Target, D-tyrosyl-tRNA(Tyr) deacylase from unclassified Flavobacteriales: MKTVIQRVLNSSVSIDTKNQRSIGYGLVLFVGFCKDDFEDDLNWTINKILKMRIFYSNDPSKPLCITETKAEILVISQFTLLASLKKGKKPSWHKAANTEAAKILYNKFINKLSSDYDEKKIQRGYFGEKMNVHLNNDGPFTILLDSKVKS

Starting minibinder: GSPELEEALARLLAAKQEVEANGGDPESVLKLMLAAAEVLVVEAEQQNGDEENEREMTIDVGGQTYTVIVIRPRSRRRRR

Backbone model:
């Protein structure tokens, strides 16, 4: 799976004027699933998200991981992540999961992330909908996680 | 460089131009981040290392500075 991580001062996702989900300070995750993604791909990705020291406290020489903060997470499914990385003639086994499989993986990912972090600090996008995403970037600071080992 | 690296650098340049043209809208910035990440991945594939493949790029576009970091699992198959 591939995950684009954006640190934000705040963020929101909406599909209309009445249906909006938002976070304050934290991370927006743009997730893309491959058809050969397994539990190990989800676990590796979640472990990296929770252990990365990309947050700052009163002491700028001692960066924090998210579990040492009150930061929130917004999880958005973005299938185009796999299409944009295909140009290098990569093996076909990195192809995007179909919509049904991606929805199952998306729900599994969020359930595991909620269990390992804090479900009250996690928001999700509107899977399969045309979403309007607002980002108030902190930095900007962007990380790409790729759970697949290149061989 | 390689043809793959040259293609990735061309896509990065195009994405930088799009961010400038669109005033740094979120979709253009996401495309920029992905294009930068591709350059880092292609460069990493041309190197032979035993540690976690973590690479960084800094991009200056439209008066903004963007930091892109790519993190991938270590190769397991190099053991002797």
């Amino acid at each position: 799976m591939k995950t684009v991580i954006q640190r934000v001062l705040n963020s929101s996702v909406s599909i209309d004027t009445k249906n909006q989900r938002s976070i304050g300070y934290g991370l927006v995750l743009f997730v893309g699933f491959c058809k050969d993604d397994f539990e190990d791909d989800l676990n590796w990705t979640i472990n990296k998200i929770l252990k990365m020291r990309i947050f700052y406290s009163n002491d700028p020489s001692k960066p924090l991981c998210i579990t040492e903060t009150k930061a929130e997470i917004l999880v958005i499914s973005q299938f185009t992540l796999l299409a944009s990385l295909k140009k290098g003639k990569k093996p076909s086994w990195h192809k995007a999961a179909n919509t049904e499989a991606a929805k199952i993986l998306y729900n599994k990912f969020i359930n595991k992330l909620s269990s390992d972090y804090d479900e009250k600090k996690i928001q999700r996008g509107y899977f399969g909908e045309k979403m309007n995403v607002h980002l108030n970037n902190d930095g900007p600071f962007t990380i790409l996680l790729d759970s697949k080992v290149k061989s | 460089g390689s043809p793959e690296l040259e293609e990735a650098l061309a896509r990065l340049l195009a994405a930088k131009q799009e961010v400038e043209a669109n005033g740094g809208d979120p979709e253009s910035v996401l495309k920029l981040m992905l294009a930068a990440a591709e350059v880092l991945v292609v460069e990493a594939e041309q190197q032979n290392g035993d540690e976690e493949n973590e690479r960084e790029m800094t991009i200056d576009v439209g008066g903004q500075t963007y930091t892109v970091i790519v993190i991938r699992p270590r190769s397991r198959r190099r053991r002797r």

All structures and outcomes here are computed predictions from a model of the interface, not measurements.

## Trial 1: E18→A, M33→K

Binder E18, in helix 1, has no lasting contact with the target, while M33, in helix 2, rests against target T142. The variant is expected to be a stronger binder and becomes the template, the design on which further substitutions are made. A18 stays clear of the target. K33 keeps the packing and adds a hydrogen bond to T142. A long chain with a polar tip plausibly suits this threonine, although the two substitutions are not tested apart.

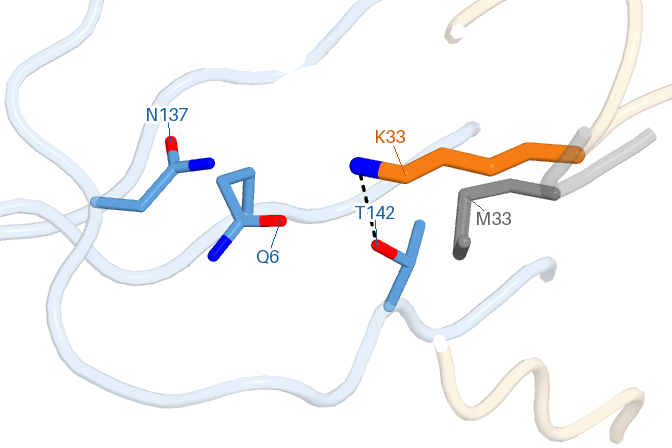
M33→K beside target Q6, N137 and T142, with the old side chain gray, the new one orange and target residues blue. Each close-up shows one of several predicted models, with close polar atoms joined by dashes; only those that persist from model to model count as bonds in the text.

## Trial 2: E38→D, E45→D, R55→K

Of these binder residues, only E45 in helix 2 steadily meets the target, at K150; E38 lies in the same helix and R55 in strand 1. The calculation shows no clear change, and the template stays. D38 hydrogen-bonds to target S92 and lies against W93, D45 still meets K150, and K55 remains free. All three charges are conserved, and the added contacts bring no net benefit.

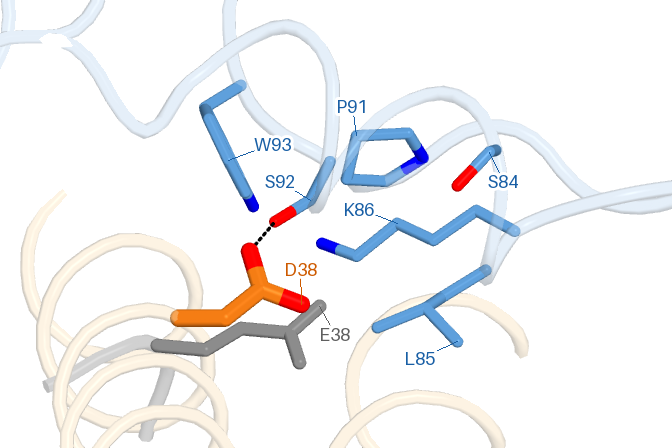
E38→D near target L85, S92 and W93.

## Trial 3: E38→D, V41→L, P73→A

In binder helix 2, E38 makes no stable contact and V41 grazes target D146. P73, just beyond strand 2, sits against target W44, S147 and V149. The result is a predicted gain, and all three substitutions carry forward.

D38 only brushes target K90, but L41 reaches K2, L144 and D146. A73 keeps W44 and S147 and forms a backbone hydrogen bond with D146. Leucine probably fills space that valine leaves open, and alanine supplies the backbone NH that proline lacks. Their separate contributions are unknown.

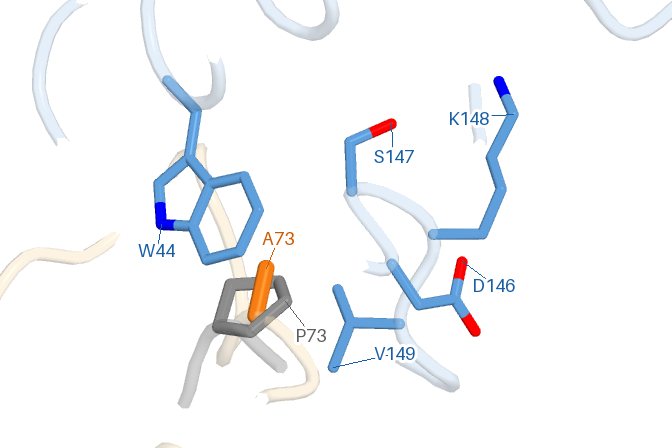
P73→A among target W44, D146, S147 and V149.

## Trial 4: R11→W, E52→W, A73→L

Binder R11, in helix 1, skims target K90, and loop residue E52 forms a salt bridge with target K48. A73 contacts target W44, S147 and the D146 backbone. This combination is strongly disfavored by the calculation and is dropped. The model cannot place the variant reliably, so its contacts are unknown. Losing the salt bridge or crowding W44 with leucine could each contribute.

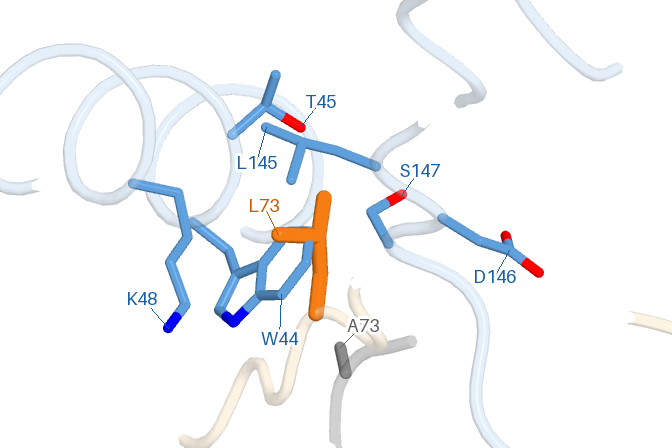
A73→L near target W44, D146 and S147, with the variant laid onto the earlier pose.

## Trial 5: E27→Y, L30→Y, R72→N

Binder E27 and L30, in helix 2, have no persistent target partners. R72, in strand 2, forms a salt bridge with target D146 and a hydrogen bond to the K148 backbone. A large predicted loss follows, leaving the template in place. No dependable pose emerges. Asparagine lacks arginine's charge and reach, a plausible cause, but the two bulky tyrosines may also interfere.

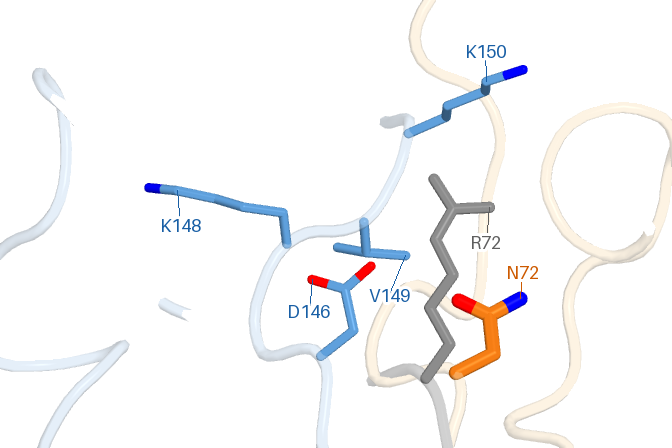
R72→N near target D146, K148 and V149, with the variant superposed on the earlier pose.

## Trial 6: G49→K

G49, in a binder loop, lightly touches target V149. Predicted binding is essentially unchanged, and glycine is kept. K49 lies along target V149 and K150 and hydrogen-bonds to the K150 backbone, while binder R72 loses its salt bridge and its bond to target K148. The new interactions may simply offset the lost ones.

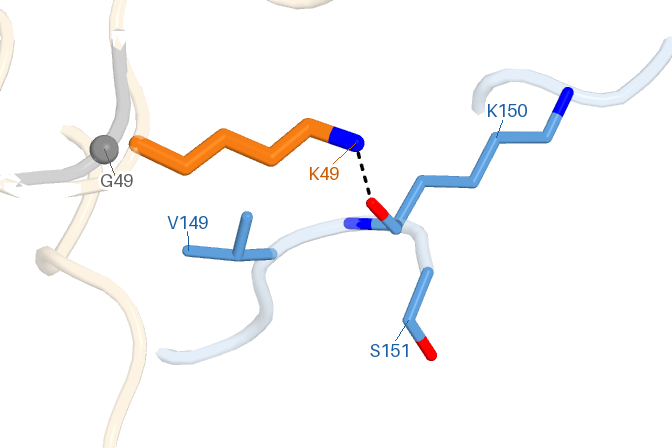
G49→K beside target V149, K150 and S151.

## Trial 7: D38→Y

Binder D38 makes only glancing contact with target K90. The calculation is indifferent to tyrosine here, so the template stands. Y38 spreads over target L85, K86 and K87 and hydrogen-bonds to the backbone of K86, K87 and G88. These extensive contacts do not explain the flat result.

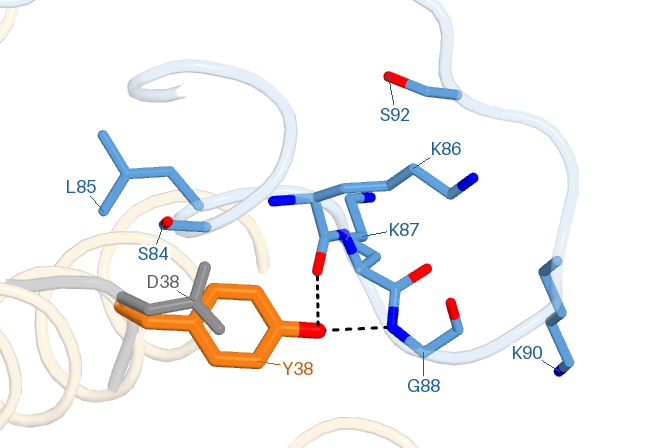
D38→Y beside target L85, K86, K87 and G88.

## Trial 8: R76→I

R76, in the binder's C-terminal tail, forms a salt bridge with target D41 and a hydrogen bond to the backbone of target S147. The variant is expected to be a weaker binder and is set aside. I76 finds no lasting partner. With only one substitution made, the likely cause is that a nonpolar side chain can replace neither interaction.

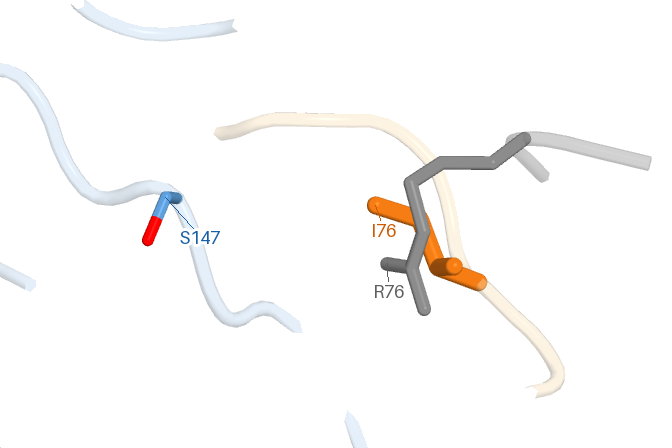
R76→I near target S147, with the old binder laid onto the new pose.

## Trial 9: I69→T, R72→K

In binder strand 2, I69 pairs through its backbone with target T142 and L144, and R72 engages target D146 and K148. Together the substitutions are predicted to destabilize the complex greatly, and neither is kept. Yet T69 and K72 retain those interactions, and only the contact between binder L41 and target K2 disappears. The contacts do not account for so large an effect; a more polar residue at 69 or lysine's smaller bonding group may matter.

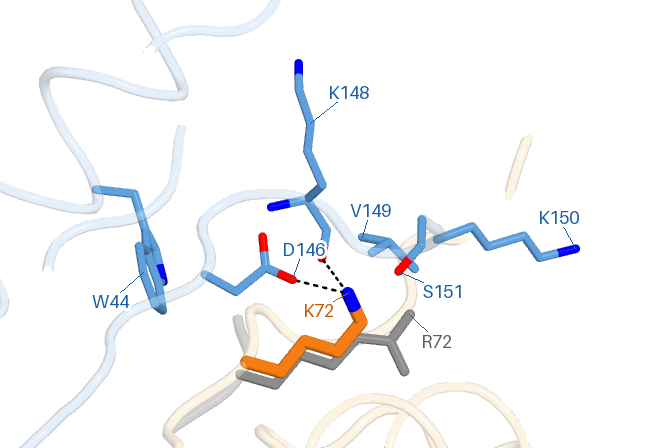
R72→K among target W44, D146, K148 and V149.

## Trial 10: R11→G, K33→L

Binder R11 grazes target K90, while K33 hydrogen-bonds to target Q6 and T142. The calculation strongly disfavors the pair, and the template is retained. G11 has no stable contact, and L33 only skims Q6 and T142. Binder strand 2 gains some packing but loses a backbone bond to target P140, and binder L41 leaves target L144. Removing lysine's polar tip is a likely cost, though glycine may also weaken helix 1.

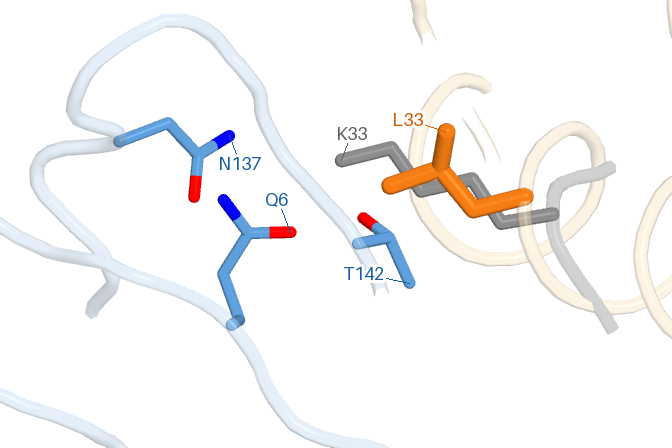
K33→L beside target Q6, N137 and T142.

## Trial 11: E45→D

In the current template, binder E45 just reaches target K150. Shortening it is predicted to stabilize the complex, and D45 enters the template. It makes only faint contact with target S92 and K150, which leaves the gain unexplained. The same substitution was part of the neutral trial 2, so its effect may depend on the surrounding sequence.

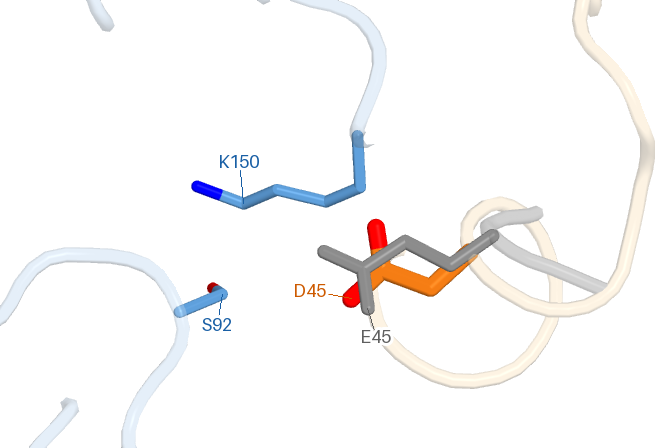
E45→D near target S92 and K150.

## Trial 12: E7→A, Y66→N, R74→P

Each binder residue makes a marginal contact: E7 in helix 1 with target K89, Y66 in strand 2 with target P140, and R74 in the tail with target V149. Neither gain nor loss is predicted, and the template stays. A7 has no contact, N66 still grazes P140, and P74 brushes W44 and V149. Binder I71 gains target K48, while R72 loses its packing against target D146. These small changes may balance.

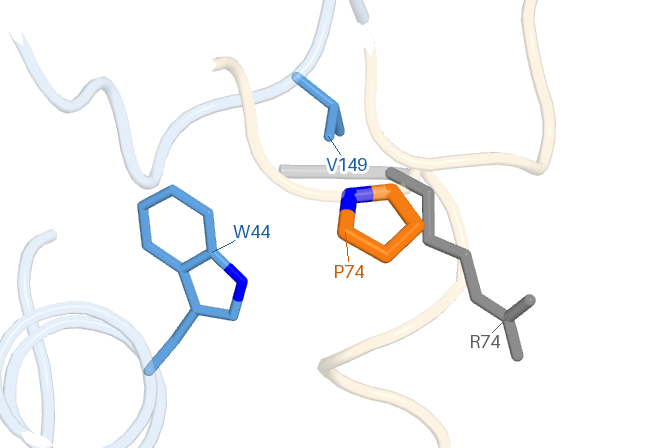
R74→P near target W44 and V149.

## Trial 13: D38→M, R72→A

Binder D38 now rests on target L85. R72 lies along target D146, K148 and V149, with its salt bridge and backbone bond intact. The variant is expected to be a much weaker binder and is discarded. M38 covers target L85, K86 and K87, but A72 only skims W44 and D146. Since position 38 accepted tyrosine in trial 7, losing the arginine is the likelier cause. A new salt bridge from binder D45 to target K87 does not make up the difference.

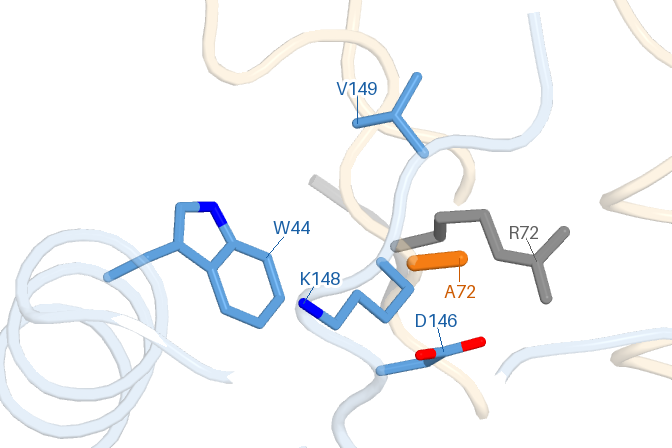
R72→A among target W44, D146, K148 and V149.

## Trial 14: E7→Y, D38→L, V70→F

Binder E7 grazes target K89, D38 meets target L85, and V70 in strand 2 sits against target L144. The outcome is a predicted loss, so none carries forward. Y7 now meets L85, L38 loses contact, and F70 spans L144 and D146. The pose shifts, bringing helix 2 against target V4 and F30 but breaking the salt bridge from binder E52 to target K48. The added aromatic bulk may displace the binder.

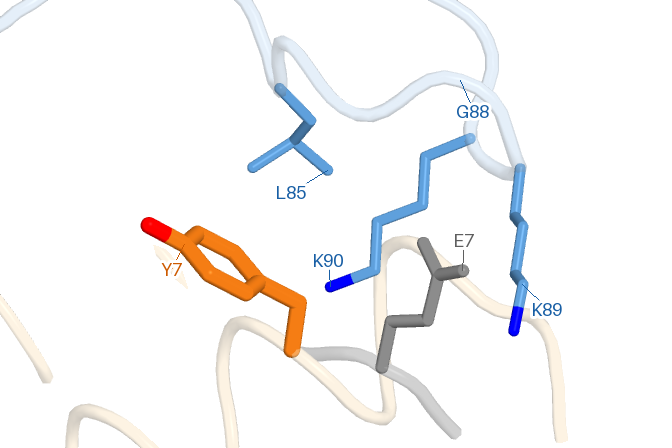
E7→Y near target L85, G88, K89 and K90.

## Trial 15: D45→I, T67→G, R72→I

Binder D45 lightly contacts target S92 and K150. T67, in strand 2, bonds to the backbone of target P140 and T142 and lies against F141, while R72 holds target D146 and K148. The set is heavily disfavored by the calculation and is rejected. Its placement on the target is uncertain. Glycine may loosen the pairing strand, and isoleucine cannot make arginine's salt bridge, but the effects cannot be separated.

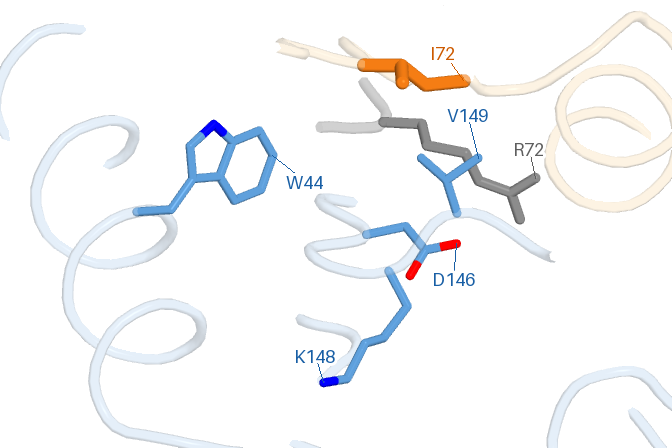
R72→I near target D146, K148 and V149, with the variant overlaid on the earlier pose.

## Trial 16: V68→L

Binder V68, in strand 2, makes slight contact with target T142. This substitution alone gives a large predicted loss, and valine stays. L68 presses more closely on T142, while neighboring binder I69 loses target I143. Valine's β-branched shape favors strands, and the longer leucine may disturb the fit between the paired strands.

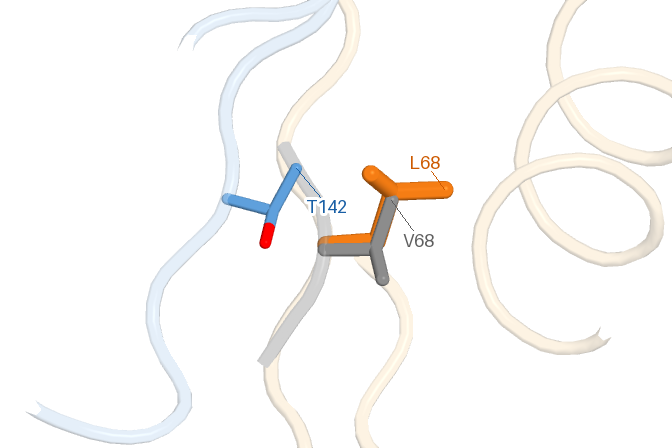
V68→L beside target T142.

## Trial 17: A37→P, T65→S, A73→F

Binder A37, in helix 2, lies against target L144, and T65, in strand 2, grazes target P140. A73 contacts target W44, D146 and S147. These substitutions are predicted to destabilize the complex severely and are not adopted. The model finds no trustworthy arrangement. Proline probably disrupts the helix, and phenylalanine may be too large beside W44.

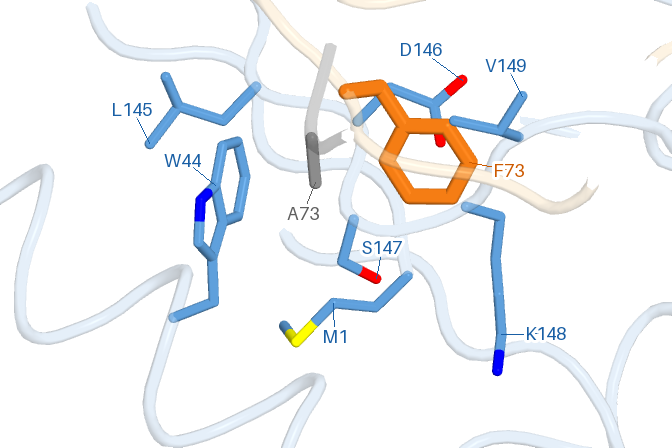
A73→F near target W44, D146 and S147, with the variant placed on the earlier pose.

## Trial 18: D38→E, R80→Q

Binder D38 touches target L85, and the terminal R80 has no regular partner. The prediction holds level, and the template is unchanged. E38 keeps only a light contact with L85, and Q80 remains free. Both positions appear tolerant of these changes.

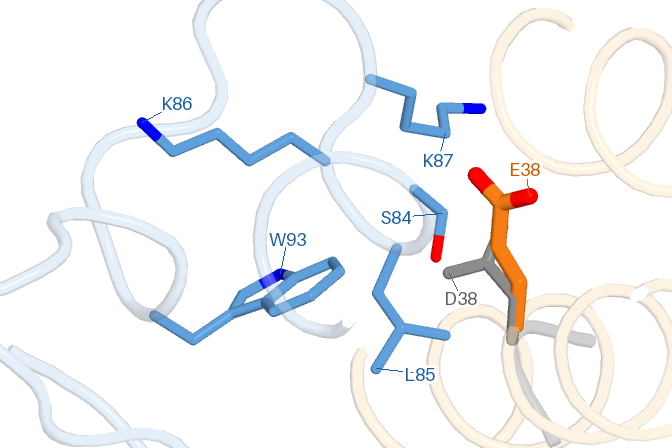
D38→E near target L85, K86 and K87.

## Trial 19: L30→M, Y66→N, R74→P

Binder L30 has no sustained target contact, while Y66 and R74 graze target P140 and V149, respectively. The combination is favored by the calculation and becomes the template. M30 just reaches target F30 and L135, N66 settles against P140, and P74 brushes W44 and V149. Binder I71 gains target K48, though K33 loses its bond to target Q6 and R72 its packing on target D146.

Trial 12 shares two of these substitutions and was neutral. The difference therefore points to flexible methionine reaching a hydrophobic patch, to the retention of binder E7, or to both.

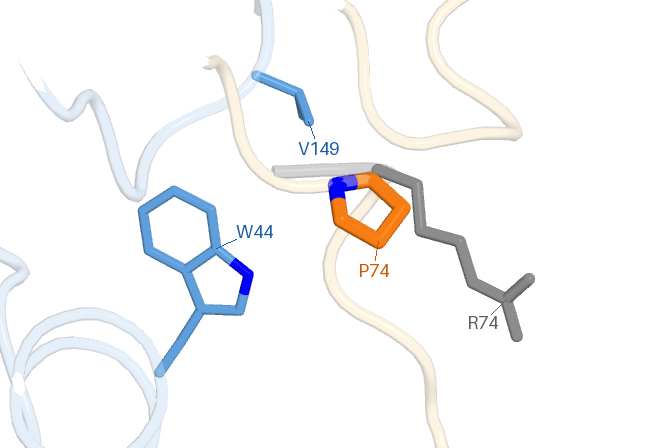
R74→P beside target W44 and V149.

## The final design

The best design comes from trial 19: GSPELEEALARLLAAKQAVEANGGDPESVMKLKLAAADVLLVEADQQNGDEENEREMTIDVGGQTNTVIVIRAPSRRRRR

It carries E18→A, L30→M, M33→K, E38→D, V41→L, E45→D, Y66→N, P73→A and R74→P. It is expected to be a much stronger binder than the starting design, and its interface is modelled with confidence.

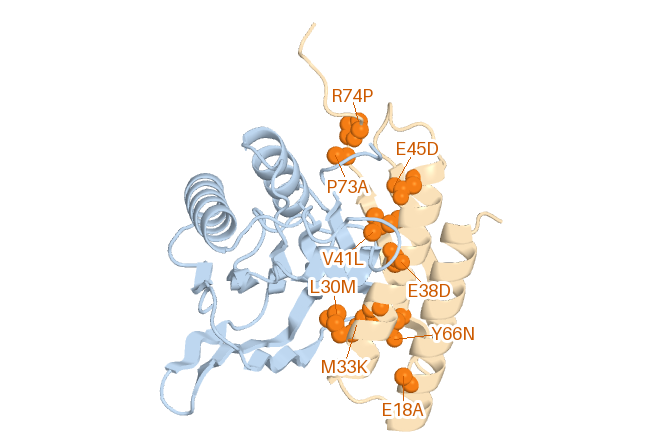
The final complex, with the target pale blue, the binder pale orange and side chains that differ from the start as orange spheres.

## What the predictions favor for this target

The predictions favor a binder strand that pairs with target P140 to D146 through the backbones of binder T67, I69, I71 and A73. Compact β-branched side chains suit this strand, with V70 against target L144 and I71 against target W44, K48 and L145. Leucine at binder position 68 is strongly disfavored. Position 73 appears to need a small residue with a backbone NH, although the failures with leucine and phenylalanine include other substitutions.

Around the strand, the favored designs keep complementary charges. Binder R72 pairs with target D146, and every variant replacing it, even with lysine, shows a large predicted loss, though none changes it alone. Binder E52 pairs with target K48, and D45 with target K86 in the final model. Arginine is preferred to isoleucine at binder position 76.

On helix 2, the favored designs offer a hydrogen-bonding K33 to target T142, nonpolar L34 to target L81 and L85, and L41 to target K2, L144 and D146. Binder position 38 accepts acidic or aromatic residues, and extra contacts at 38 or 49 bring no predicted gain. The calculations argue against removing the polar anchors or crowding the paired strand and, less directly, against placing glycine or proline within the binder's helices or pairing strand.